# Reshaping a minibinder against a LytTR family protein

The target is a LytTR family DNA-binding domain-containing protein from Prevotellaceae.

Target sequence: MKQDELLDFGEDSRQSPYVARDGFFVKTDEKWEKVRYDEILWVRAFENGSVMFLTDERSLMVNHRLWRIEEMLQEHKNFVRINRSEIVNLDAVDGFEGNCYYIGKNPLYATGDYRQRMEGVFVKAKQQ

Starting binder: NEEAERQFRAGRRYLRRLLRKRRAGEEFTPEEQQLIHPIIDYLARIYERRGLPFPEEFRRLAQ

Modelled complex:
């Protein structure tokens, strides 16, 4: 065994990775870029990665499959996977009808086994 | 790596399909319109890193 590889036995000096409170890092082609939870409007699967749609008309194609993005968002209950290809930020939804949820002009459909995750999810004003 | 190369090829394939669609006079769906810019941006970063000129035909999809 090489001695160099064993010289750093100070395990107390190694730190767990820092977990930012306001976001996480995603891999684009060349670098890791931070995305903040409050700037994510919705996420769509694309081939072997995902496209993140962000505030201010920004978007970012990332090298993480949708299930990995879902895993990174799991502690934030405002993110819900609504179908095989999309995760929505409930805070970004500004209207809905039936299984269709709108983020701005974008209709997003809760389908299949995911549909029940959205049933009754929003507080609604009382009707007569 | 192999995953990144597959994604690169997938992005190029997608934009080439959109070029054929435009040449045929067809309109893009809302989903296709949403994907043009993020895919172009992603591919442009790769072409730049590899020292290759970005295909002008792809850039025109955003116009």
């Amino acid at each position: 065994m090489k001695q160099d590889e064993l010289l750093d036995f100070g395990e107390d000096s190694r730190q767990s990775p820092y977990v930012a409170r306001d976001g996480f890092f995603v891999k684009t082609d060349e670098k890791w870029e931070k995305v903040r939870y409050d700037e994510i409007l919705w996420v769509r699967a694309f081939e072997n990665g995902s496209v993140m749609f962000l505030t201010d008309e920004r978007s970012l194609m990332v090298n993480h499959r949708l299930w990995r993005i879902e895993e990174m968002l799991q502690e934030h209950k405002n993110f819900v996977r609504i179908n095989r290809s999309e995760i929505v930020n409930l805070d970004a939804v500004d209207g809905f009808e039936g299984n269709c949820y709108y983020i701005g002009k974008n209709p997003l459909y809760a389908t299949g086994d995911y549909r029940q995750r959205m049933e009754g999810v929003f507080v609604k004003a009382k009707q007569q | 790596n192999e995953e990144a190369e597959r994604q690169f090829r997938a992005g190029r394939r997608y934009l080439r399909r959109l070029l054929r669609k435009r040449r045929a006079g067809e309109e893009f769906t809302p989903e296709e319109q949403q994907l043009i810019h993020p895919i172009i941006d992603y591919l442009a970063r790769i072409y730049e890193r590899r020292g290759l000129p970005f295909p002008e035909e792809f850039r025109r999809l955003a116009q």

The structures and binding effects described here all come from a model, and none has been measured.

## Both helices, around target F46 and D29

G11L, in binder helix 1, is predicted to leave the stability of the complex unchanged. The glycine only grazes target F46, whereas leucine reaches both F46 and M61. Binder Q7, however, loses its contact with target M61 and its hydrogen bond to the F46 backbone, so gains and losses may cancel. The starting design stays.

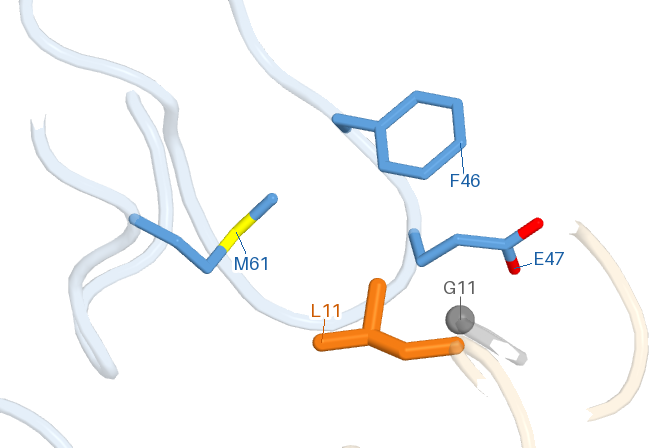
G11L beside target F46, E47 and M61, with the old side chain in gray, the new one in orange and target residues in blue. In every panel, a dashed line is a polar contact in that particular model; a bond that most other predictions lack is treated as absent in the text.

I46K, in helix 2, also makes no predicted difference and is not kept. Lysine lies against target D29 as isoleucine does and adds a salt bridge, which may only repay the cost of taking water away from the charges.

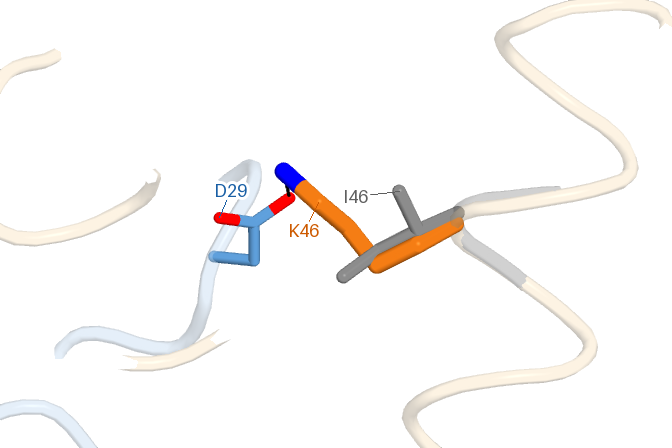
I46K near target D29, with the old binder laid onto the new pose.

Q7M, in helix 1, is predicted to stabilize the complex. Glutamine hydrogen-bonds to the backbone of target F46 and N48 and touches M61. Methionine gives up those bonds and fits against F46, N48, G49 and M61, while binder E3 gains a backbone hydrogen bond to target N48 and binder R6 settles against the same residue. A flexible nonpolar side chain seems to suit this largely hydrophobic patch better than an amide. This mutant becomes the best design so far.

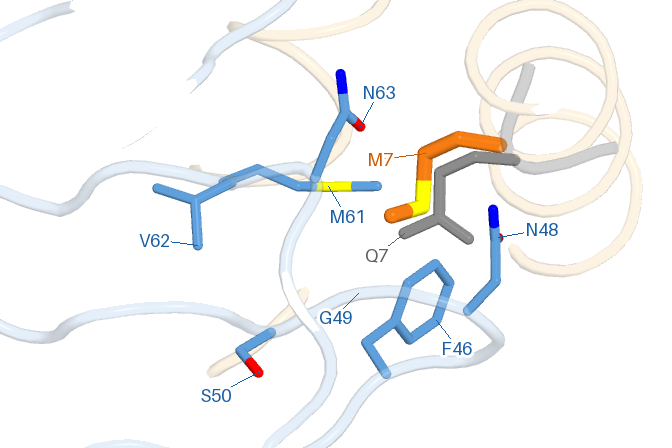
Q7M among target F46, N48, G49, M61 and their neighbors.

With Y14F/R49K added, predicted stability stays about level, and neither substitution is kept. In helix 1, either ring rests on target F46. In helix 2, lysine loses the arginine's salt bridge to target E30 and hardly reaches D29 or E30, a loss this design appears to tolerate.

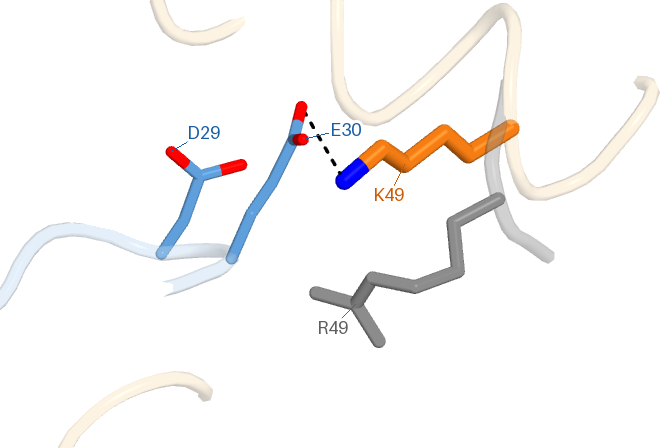
R49K beside target D29 and E30.

The helix 2 mutant I39V is predicted to be neutral and is set aside. Valine keeps the contact with target F46 and also meets M61, so a slightly smaller hydrophobic residue seems adequate. Target R44 trades its salt bridge with binder E31 for a hydrogen bond with binder Q34.

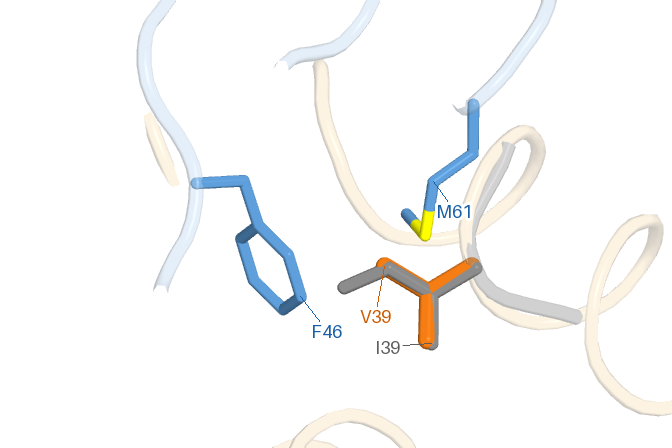
I39V with target F46 and M61.

## The target's E47–N48 loop and nearby strands

A10M is expected neither to stabilize nor to destabilize the complex, and alanine stays. Both residues touch target E47 from helix 1, and the longer side chain finds no additional partner.

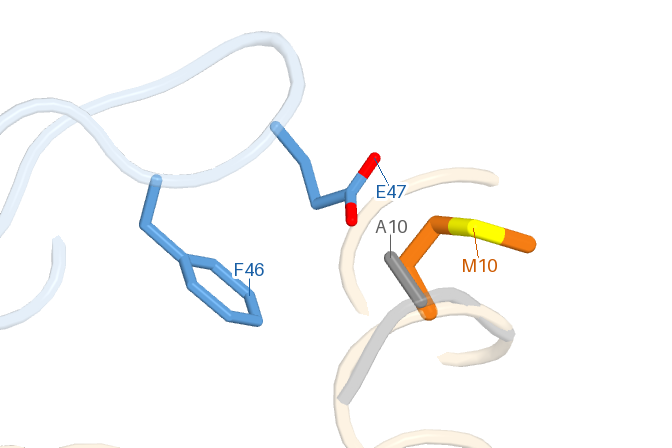
A10M next to target F46 and E47.

R6G/P38S is predicted to destabilize the complex severely and is discarded. In helix 1, glycine removes the contact with target N48, and binder E3 loses its backbone hydrogen bond there. In helix 2, proline sits on target V51 and S59; serine hydrogen-bonds to S59 and the M61 backbone but leaves V51. Glycine may loosen its helix, and serine may be a poor exchange for a nonpolar ring, but this mutant cannot separate the effects.

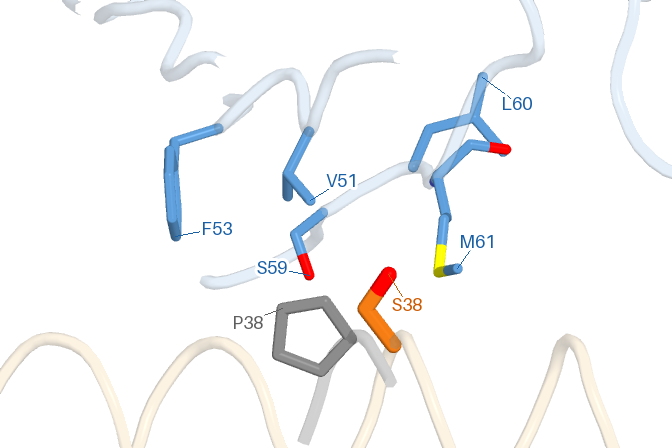
P38S over target V51, F53, S59, L60 and M61.

R6L has no appreciable effect on predicted stability and is not carried forward. Leucine only brushes target N48, which suggests that the arginine's closer contact contributes little.

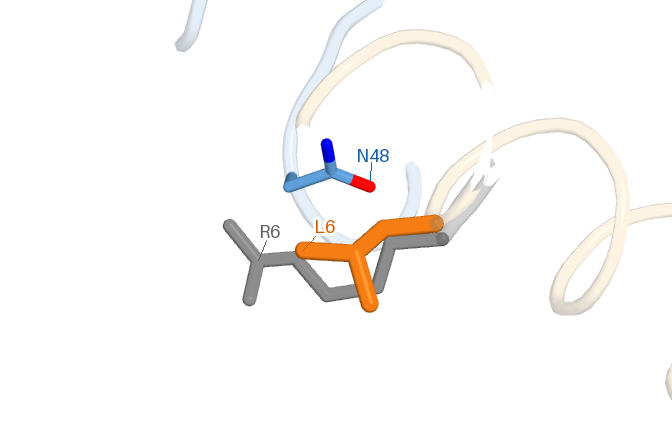
R6L near target N48.

Reversing a charge near the start of helix 1 with E3K leaves the modelled complex about as stable as before. The backbone hydrogen bond to target N48 gives way to a glancing contact, so it looks dispensable. Glutamate remains.

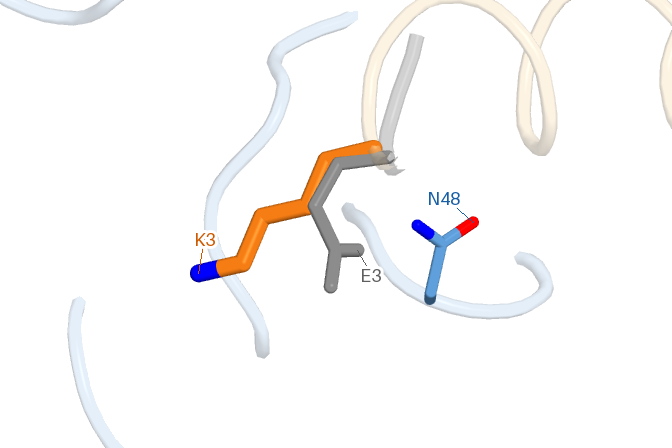
E3K near target N48.

For A10K, the prediction is again no change, and the mutant is dropped. Lysine keeps the alanine's contact with target E47 and adds a salt bridge, while the bridge between binder E31 and target R44 disappears.

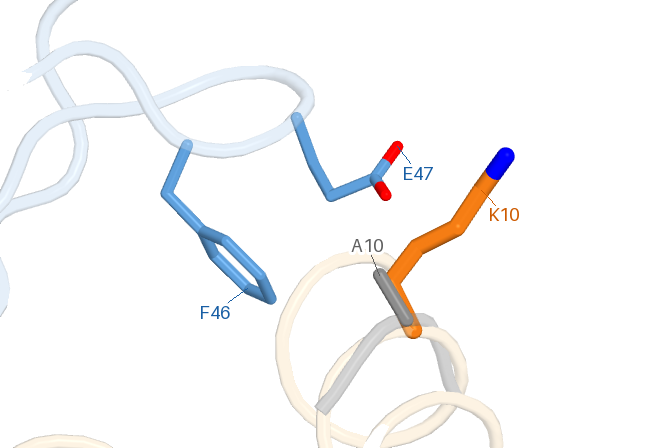
A10K beside target F46 and E47.

A10N is likewise computed to be neutral and is not kept. Asparagine still touches target E47 and adds a hydrogen bond to N48. With small, hydrophobic, charged and polar residues all faring alike, binder position 10 looks permissive.

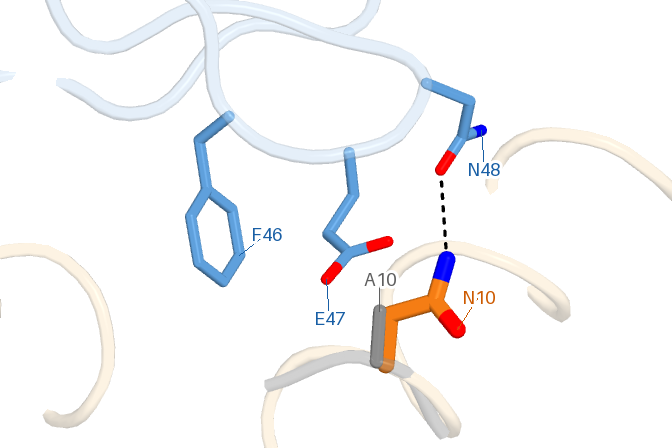
A10N with target F46, E47 and N48.

Predicted stability holds steady with R6N, so arginine stays. Asparagine has no lasting contact with target N48, and binder E3 loses its backbone hydrogen bond to it. R6G/P38S shares these losses, which points toward P38S as the cause of that drop, although an effect of glycine on the helix remains possible.

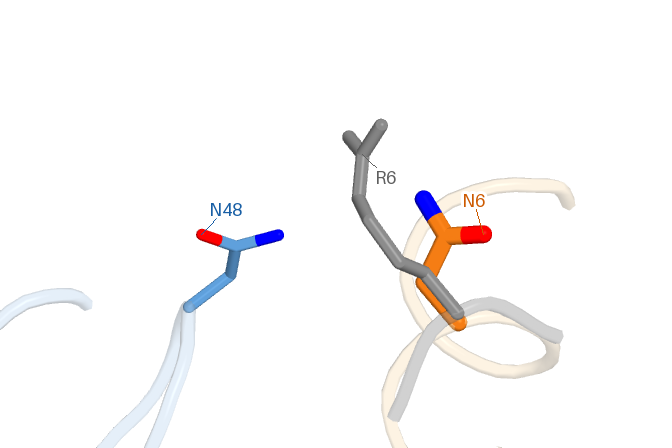
R6N near target N48.

## Helix 2 along the target's strands and D29–E30 loop

I46A is predicted to stabilize the complex and joins Q7M in the best design so far. Isoleucine presses against target D29, whereas alanine scarcely reaches it. Binder R49 now lies against D29, and binder R50 forms a salt bridge with it. Removing bulk plausibly lets these arginines approach the acidic loop, which would also explain why a long lysine at position 46 brings no gain. The improvement comes despite lost salt bridges to target R44 and E33 and a lost hydrogen bond to target N63.

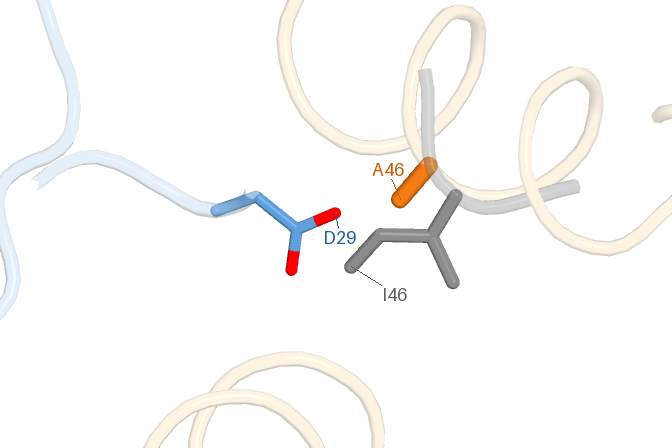
I46A beside target D29.

On this background, P38I/R49Q is predicted to destabilize the complex greatly and is discarded. Isoleucine keeps the proline's contacts with target V51, F53 and S59 and adds M61, but binder L35 comes away from target R44 and V51. Glutamine still touches target E30, without the arginine's salt bridges to D29 and E30. Either a shifted helix or the lost charge could be responsible. Both mutants that replace P38 fare very poorly, though each carries another substitution.

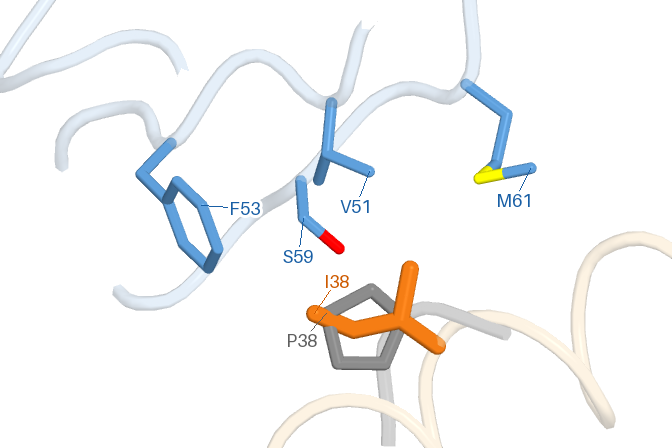
P38I over target V51, F53, S59 and M61.

A10T/R49K is expected to destabilize the complex, so it too is left behind. Threonine adds target F46 to the alanine's E47 contact, while binder M7 loses target G49 and binder R6 comes close to the like-charged target R65. Lysine at position 49 gives up the salt bridges to target D29 and E30. R49K is tolerated alongside Y14F before I46A, so the arginine may matter more once it bridges both acids. Alternatively, the β-branched threonine may disturb helix 1 in a way the other residues at position 10 do not.

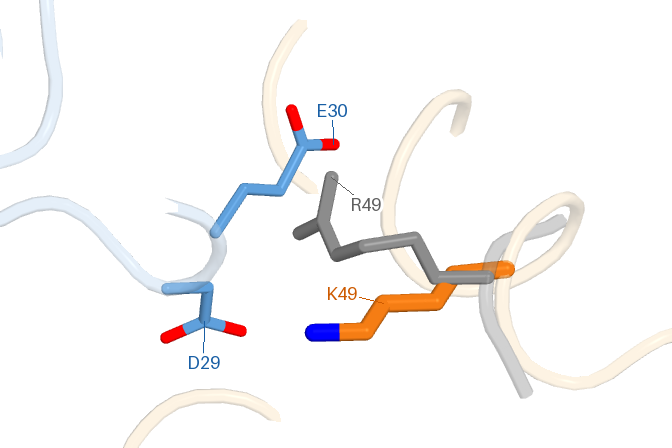
R49K with target D29 and E30.

## Around target P107, F46 and N48

R22K/P30I is predicted to stabilize the complex, and both substitutions enter the best design so far. Position 22, in helix 1, has no persistent target contact with either side chain. Binder P30, in helix 2, has none either, but isoleucine there reaches target P107. This nonpolar contact is the likelier explanation, perhaps with a change in the helix on losing proline, although neither substitution is tested alone.

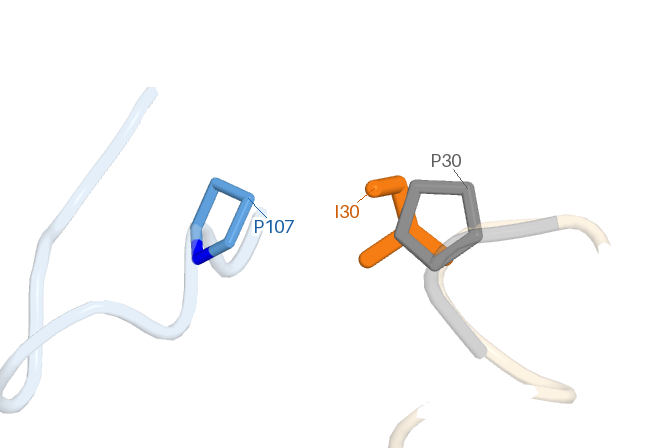
P30I beside target P107.

Y14F on its own leaves predicted stability where it is, and tyrosine is retained. Phenylalanine leans on target F46 just as tyrosine does, suggesting that the hydroxyl adds little.

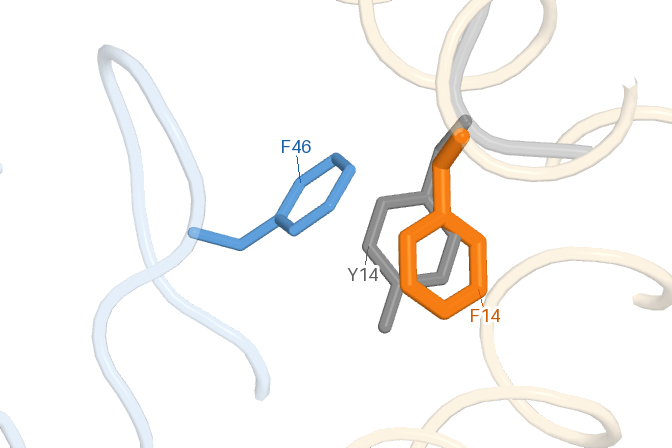
Y14F against target F46.

E3D produces no clear shift in computed stability and is not adopted. Aspartate keeps the backbone hydrogen bond to target N48 but loses the glutamate's additional hydrogen bond to it. Binder L35 also loses contact with target R44 and F46; the contacts do not explain why that costs nothing.

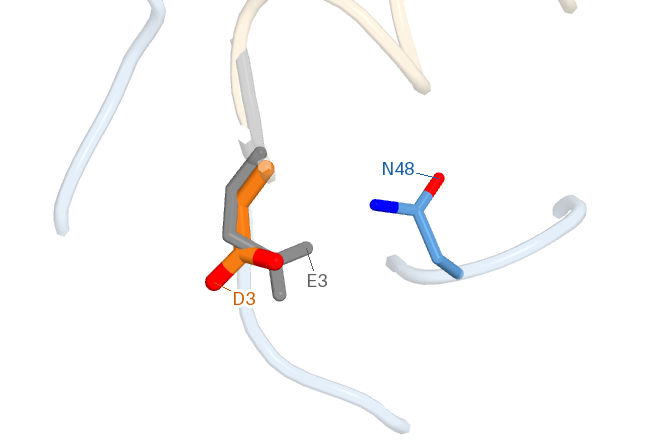
E3D near target N48.

## What the target wants from a binder

The best design overall carries Q7M/R22K/P30I/I46A. It is predicted to form a far more stable complex than the starting design, with a confidently modelled interface.

Final binder: NEEAERMFRAGRRYLRRLLRKKRAGEEFTIEEQQLIHPIIDYLARAYERRGLPFPEEFRRLAQ

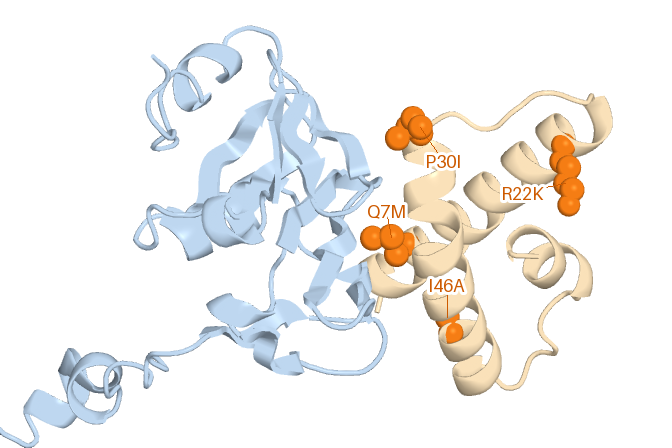
The whole final complex, with the target in pale blue, the binder in pale orange and side chains that differ from the start as orange spheres.

The predictions favor nonpolar cover for the target's strand residues F46, V51, F53 and M61. The binder supplies this with methionine at position 7, an aromatic ring at 14, leucine at 35, proline at 38 and isoleucine or valine at 39. Isoleucine at 30 extends the cover to target P107 and probably helps, while binder E31 and Q34 meet target R44, W42 and N106 nearby.

At the target's acidic D29–E30 loop, the predictions favor a small residue at binder position 46, with arginines at 49 and 50 forming the salt bridges. Binder positions 3, 6 and 10, facing the target's E47–N48 loop, accept varied side chains, and an added salt bridge or hydrogen bond from position 10 brings no predicted gain.

The changes to avoid are replacing P38, shortening or neutralizing R49 once position 46 is small, and placing glycine at 6 or threonine at 10. Each of these cautions rests on paired substitutions, so they are less certain than the predicted benefits of Q7M and I46A, which are each seen alone.